# Mutating a minibinder against an ABM domain-containing protein

The target is an ABM domain-containing protein from Alphaproteobacteria.

Target sequence: MSVTIILEIKAKPGTGSEIIDNLREVLPDTRRYDGCVGLKTYQNQENPDVIVLVEEFESREKYSKYLSWRQNTGVFDKLASKLQEPPSIRYFDLTDV

Starting binder sequence: SEEEFEELIEEMRRIIEEGLSPEEIRRELREAMERFLREYGSPENERRVAYILFWYEQILENLEFEERRD

Every structure and every effect on binding described here is a computed prediction, not a measurement.

## The binder's third helix and the target's Arg60–Asn72 stretch

Does the L63P design bind the target less well than the starting binder, our first baseline? Yes, it is predicted to bind less well. The binder's Leu63 rests against the target's Ser64, whereas the proline design cannot be placed reliably. Proline lacks the backbone NH that a helix needs, so it probably distorts the third helix, which carries most of the interface.

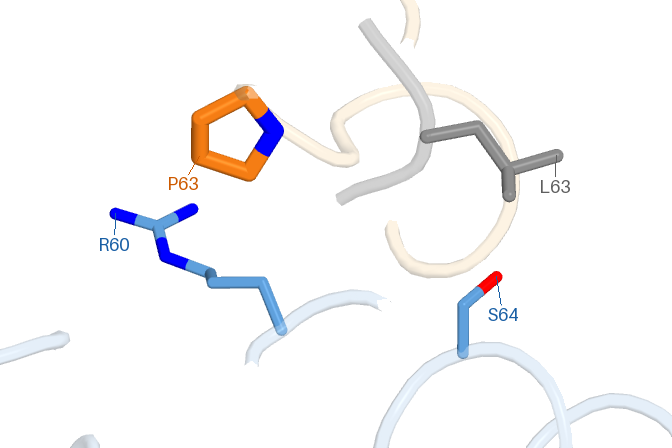
L63P laid onto the earlier design's pose, with the old side chain in gray, the new one in orange and the target's Arg60 and Ser64 in blue. Throughout, dashed lines are the polar contacts of just the one model drawn; the discussion ignores those that don't recur across predictions.

Does the binder bind better with Y56W? No, predicted binding is about the same, so Tyr56 stays. Either ring lies against the target's Gln71, and the larger tryptophan finds no new partner.

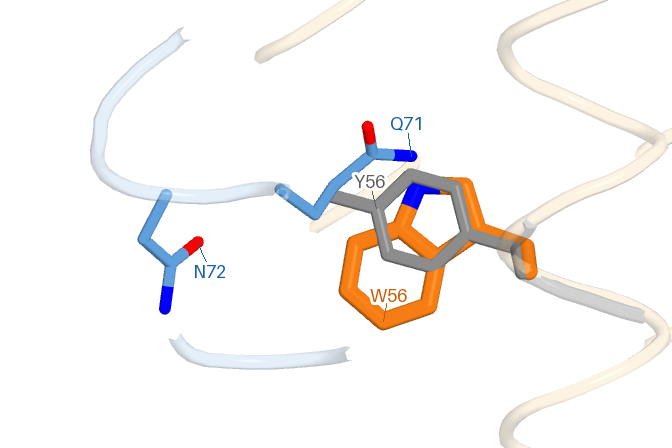
Y56W beside the target's Gln71 and Asn72.

After F65A+E66Q, does the binder bind more or less avidly? More avidly, the prediction suggests, and this becomes the baseline. Ala65 still touches the target's Arg60. Gln66 keeps the hydrogen bond to that residue's backbone and adds one to the backbone of the target's Glu61, while the binder's Arg69 gains a salt bridge to the target's Asp93. Removing a negative charge beside a target glutamate may help, though neither mutation is tested alone.

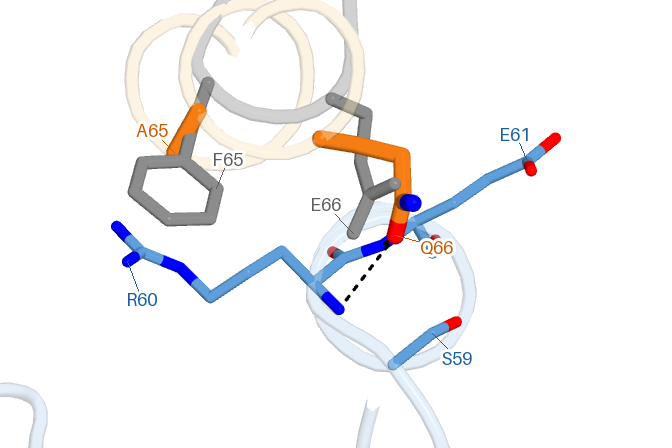
F65A+E66Q with the target's Ser59, Arg60 and Glu61.

Is it true, as a colleague thinks, that E61L+N62Q binds more poorly than the baseline? Yes, the prediction agrees. The binder's Glu61 only grazes the target's Arg60, and leucine makes no lasting contact. Like Asn62, Gln62 hydrogen-bonds to the target's Arg60 and Tyr91, and it also reaches Tyr63. Farther off, the binder's Arg47 loses its bonds to the target backbone at Ala80 and Leu83. The longer glutamine might shift the helix, but either mutation could be responsible.

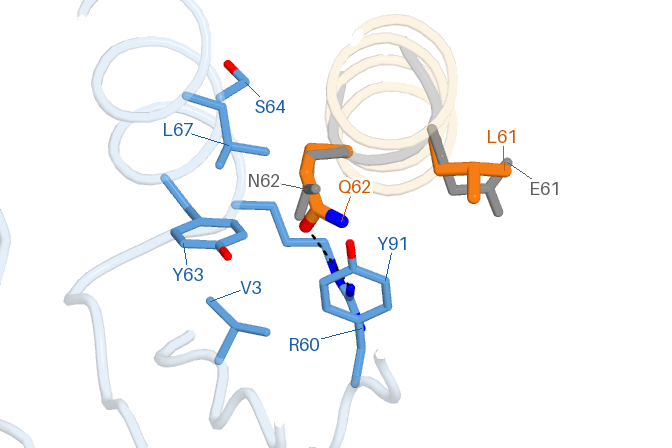
E61L+N62Q near the target's Arg60, Tyr63, Ser64 and Tyr91.

## Around the target's Leu83–Pro87 loop and Phe76

What does Y51F+R69E do to target engagement? Engagement is predicted to be stronger, and both mutations join the baseline. Phe51 gives up tyrosine's hydrogen bond to the target's Glu85 backbone but stays nestled against Ala80, Leu83, Glu85, Pro86 and Pro87. The binder's Phe54 and Trp55 gain contact with the target's Pro86 and Pro87, respectively. Glu69 loses the salt bridge and only brushes the target's Met1 and Arg60. Closer ring packing may outweigh the lost polar contacts, though the credit cannot be divided.

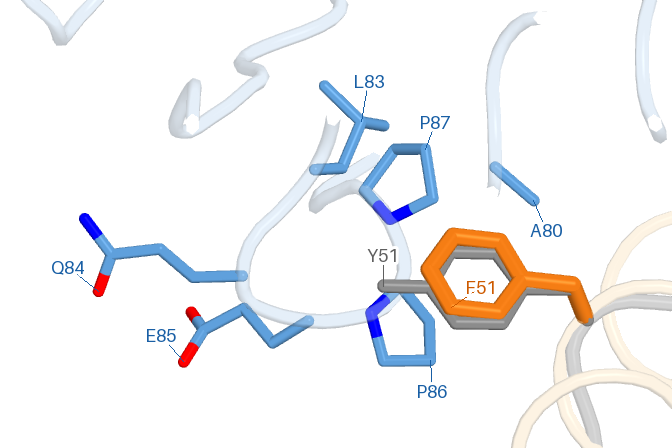
Y51F against the target's Ala80 and Leu83 through Pro87.

Does the W55T design bind less well than the baseline? Yes, its computed binding is weaker. The binder's Trp55 spans a hydrophobic patch formed by the target's Leu7, Leu67, Phe76 and Pro87, while threonine reaches only Gln71 and Phe76. The binder's Phe51 also loses touch with the target's Pro86. A small polar side chain probably leaves the patch poorly filled.

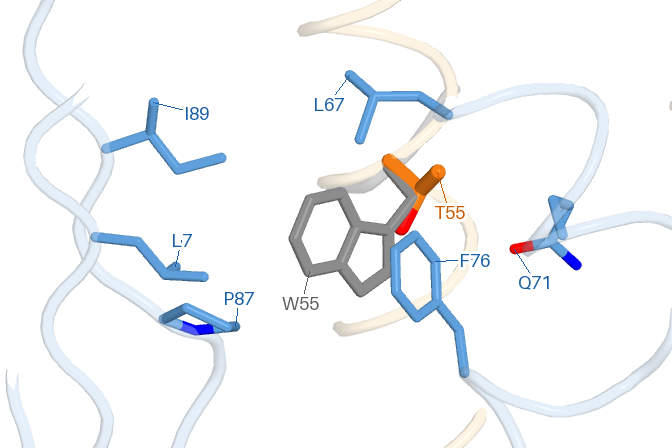
W55T among the target's Leu7, Leu67, Gln71, Phe76 and Pro87.

Does the binder bind better with R47F+N62W? No, it is predicted to bind far worse. In the baseline, Arg47 hydrogen-bonds to the target backbone at Ala80 and Leu83, and Asn62 to the target's Arg60 and Tyr91. Bulky rings are unlikely to reproduce those bonds, but no dependable bound structure emerges to show what goes amiss.

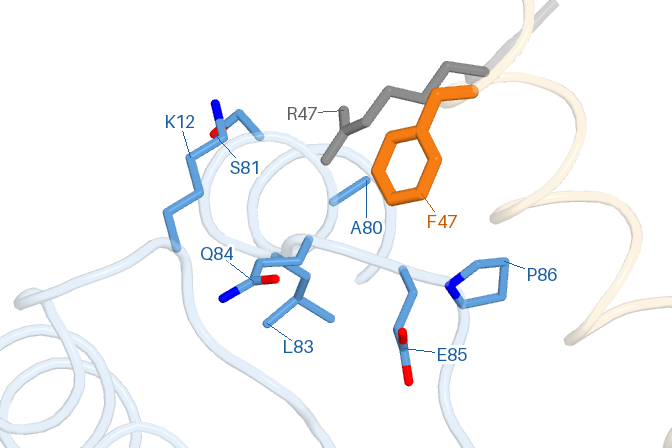
R47F near the target's Lys12, Ala80 and Leu83.

After R47V+R48K, is binding more or less avid? Less avid, as modelled. Val47 cannot make arginine's side-chain hydrogen bonds, and Lys48, although still positive, loses Arg48's salt bridge to the target's Asp77. Neither new residue holds a stable contact. Arginine's reach seems worth more than relief from the like charges of the binder's Arg47 and the target's Lys12.

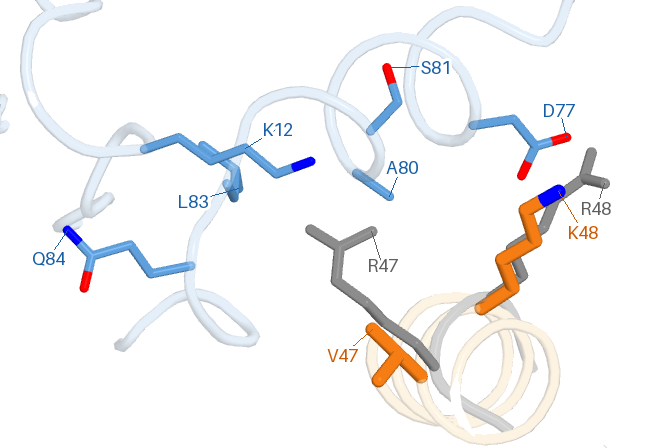
R47V+R48K with the target's Lys12, Asp77, Ala80 and Leu83.

Would you agree with a colleague that F51Y+W55F binds more poorly than the baseline? Yes, it is expected to bind far more poorly. Phe55 keeps the target's Phe76 and Pro87 but misses Leu7 and Leu67. Tyr51 does not recover its earlier hydrogen bond and loses the target's Glu85 and Pro87, while the binder's Arg47 lets go of the target's Leu83. As with threonine, a smaller residue 55 may underfill the patch, although F51Y could contribute.

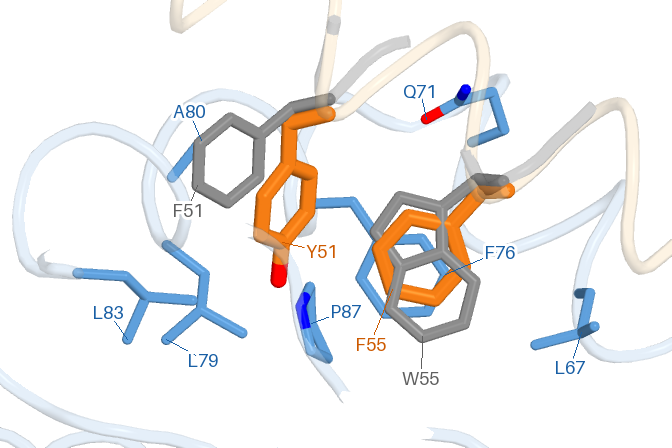
F51Y+W55F beside the target's Leu67, Phe76, Ala80, Leu83 and Pro87.

## The target's helical surface from Arg60 to Ala80

How does I59Q+N62E affect target engagement? Predicted engagement is far weaker, with no trustworthy placement of the binder. The baseline's Ile59 lies against the target's Leu67 and Ser68, and Asn62 fits among the target's Arg60, Ser64 and Tyr91. Glutamine makes a hydrophobic contact polar, and glutamate is longer than asparagine and cannot donate a side-chain hydrogen bond. Either change could explain the loss.

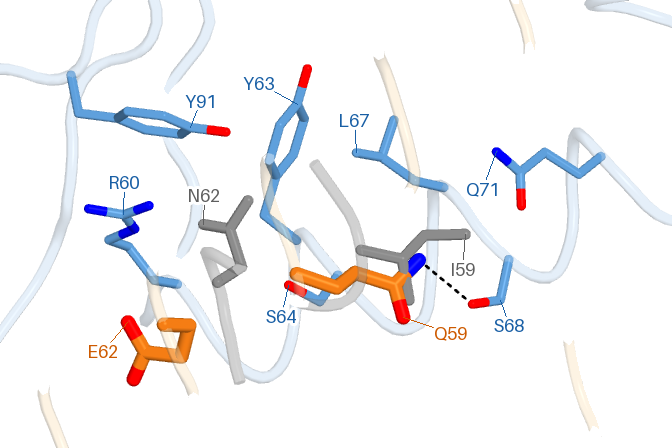
I59Q+N62E near the target's Arg60, Ser64, Leu67, Ser68 and Tyr91.

Does the R48Y+Y56W design bind less well than the baseline? Yes, far less well in the prediction. Tyr48 trades the salt bridge with the target's Asp77 for contact with Ala80, while Trp56 stays against the target's Gln71. Since Y56W alone makes little difference on the starting binder, losing Arg48 is the likelier cause.

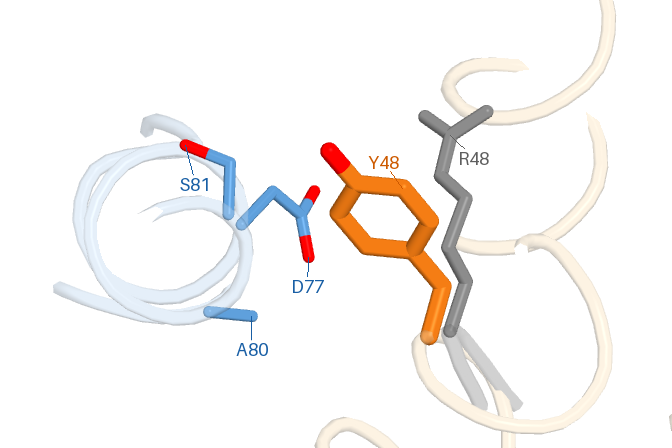
R48Y beside the target's Asp77, Ala80 and Ser81.

## Beside the target's Pro86 and Gln71

Does the binder bind better with A50R+I52V? Yes, predicted binding is better, and this is the new baseline. Ala50 has no lasting contact, whereas Arg50 is long enough to lean on the target's Pro86. Val52 only skims the target's Gln71, to which Ile52 makes a backbone hydrogen bond, and the binder's Phe51 loses the target's Pro87. The added loop contact may offset these losses, but the smaller residue 52 could also help.

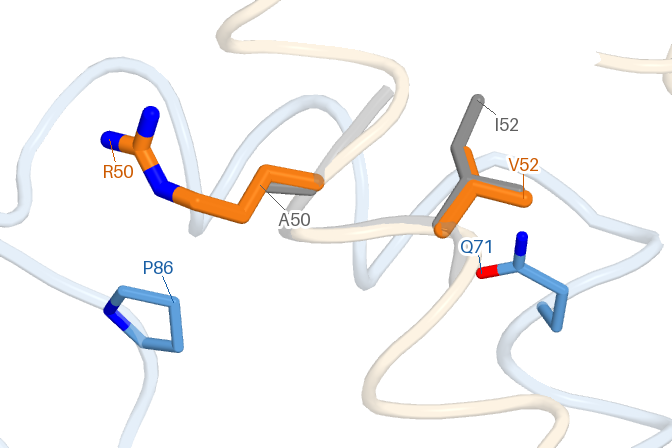
A50R+I52V with the target's Gln71 and Pro86.

After F54W, does the binder bind more or less avidly? Far less avidly, by prediction. Trp54 retains phenylalanine's contacts with the target's Pro86, Pro87 and Ile89, adding Leu7 and a hydrogen bond to the Pro87 backbone. Its neighbour Trp55, however, loses Leu7 and instead meets the target's Gln71 and bonds to the Leu67 backbone. The binder's Phe5 and Arg13 lose the target's Asp77 and Asn72, respectively. The larger ring apparently gains its contacts by displacing more useful ones.

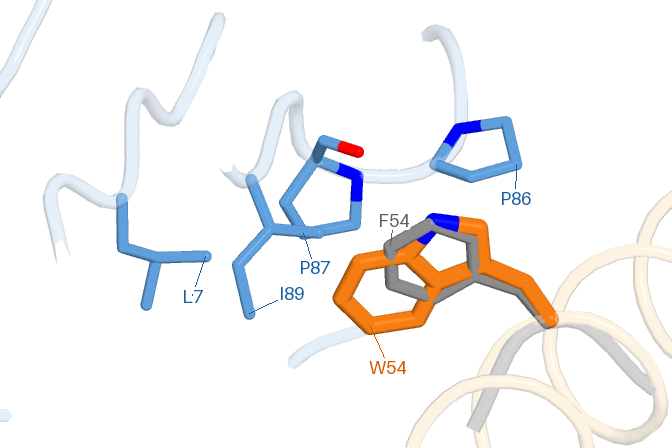
F54W among the target's Leu7, Pro86, Pro87 and Ile89.

Is a colleague justified in thinking that L8A+F54W binds more poorly than the baseline? Yes, computed binding is far poorer. Position 8, in the binder's first helix, has no persistent target contact with either side chain. Trp54 again takes the target's Leu7 from Trp55, which now loses the target's Pro87 too. The binder's Arg13 gains a hydrogen bond to the target's Asn72, but the repeated pattern suggests that Trp54 crowds its neighbour.

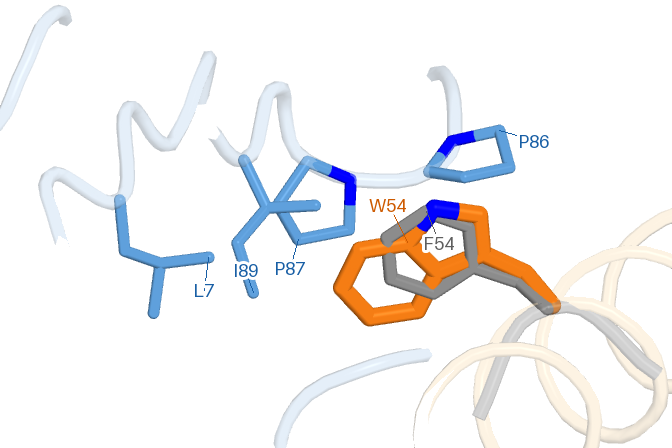
F54W in the L8A+F54W design, with the target's Leu7, Pro86, Pro87 and Ile89.

What is the consequence of V52S for target engagement? Stronger engagement is predicted, and Ser52 enters the baseline. Where valine hardly reaches the target's Gln71, serine forms a hydrogen bond with it. This single mutation earns the credit, probably because a small hydroxyl suits the polar glutamine better than a branched hydrocarbon does.

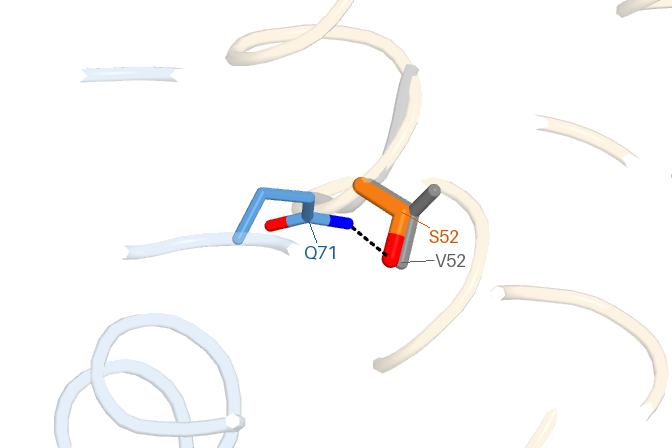
V52S beside the target's Gln71.

## Around the target's Asp77, Pro86 and Arg60

Does the F5I+R50K design bind less well than the baseline? Yes, its modelled binding is far weaker. Ile5 loses phenylalanine's contact with the target's Asp77, while Lys50 still lies on the target's Pro86. The binder's Glu2 also no longer sits near Asp77, which should ease repulsion. The first helix may have shifted, but the contacts do not explain so large a drop.

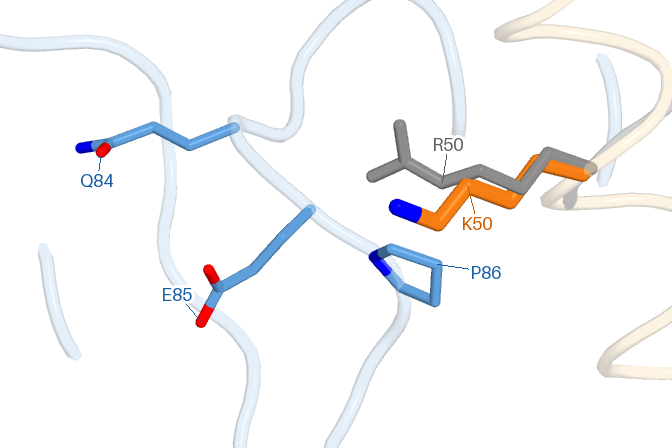
R50K with the target's Gln84, Glu85 and Pro86.

Does the binder bind better with E61D+N62E? No, far worse according to the prediction, which yields no reliable complex. The binder's Glu61 makes only glancing contact with the target's Arg60, so replacing the hydrogen-bonded Asn62 is the stronger suspect. Both designs containing Glu62 fare badly despite that nearby positive arginine, though neither isolates the mutation.

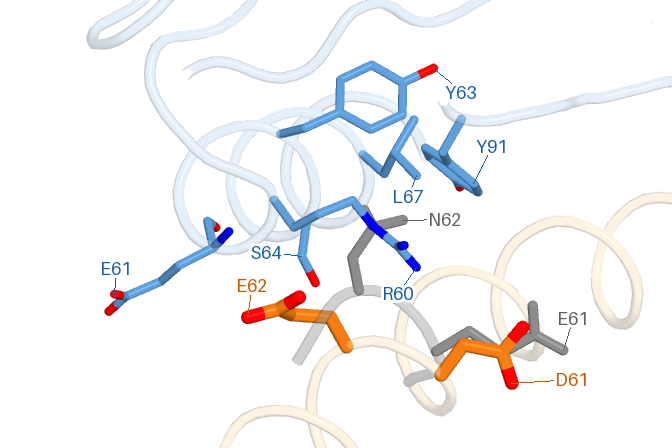
E61D+N62E near the target's Arg60, Glu61, Ser64 and Tyr91.

## The whole interface

The best design is the one completed by V52S. It carries A50R+Y51F+I52S+F65A+E66Q+R69E relative to the starting binder and is predicted to bind far better, with a confidently modelled interface.

Final binder sequence: SEEEFEELIEEMRRIIEEGLSPEEIRRELREAMERFLREYGSPENERRVRFSLFWYEQILENLEAQERED

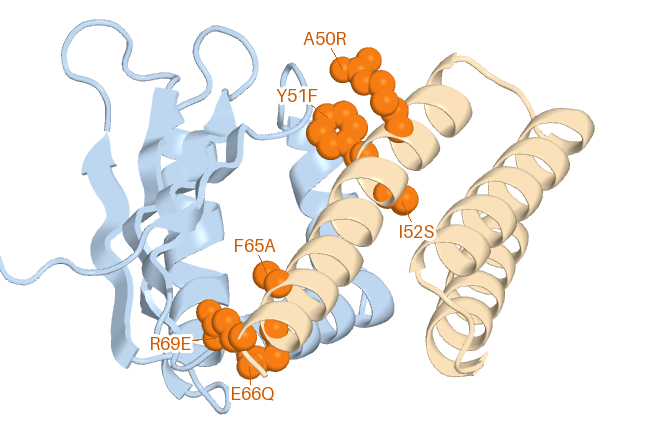
The final complex, with the target in pale blue, the binder in pale orange and side chains that differ from the start as orange spheres.

What does this target want from a binder? The predictions favor a helix with a closely fitted aromatic centre. Phe51 and Phe54 cover the target's loop around Pro86, and Trp55 spans the target's Leu7, Leu67, Phe76 and Pro87, with the binder's hydrophobic Ile59 alongside.

Around that centre, they favor polar side chains of suitable reach: Arg47 for the target backbone at Ala80 and Leu83, Arg48 for the target's Asp77, Ser52 for its Gln71, and Asn62 for its Arg60 and Tyr91. The binder's Arg50, Phe51, Ala65, Gln66 and Glu69 belong to favored designs, but each arrives as half of a pair.

The predictions argue against proline at binder position 63, threonine at 55 and tryptophan at 54. Less directly, paired mutations warn against replacing the binder's Phe5, Arg47, Arg48 or Asn62, even with a chemically similar residue.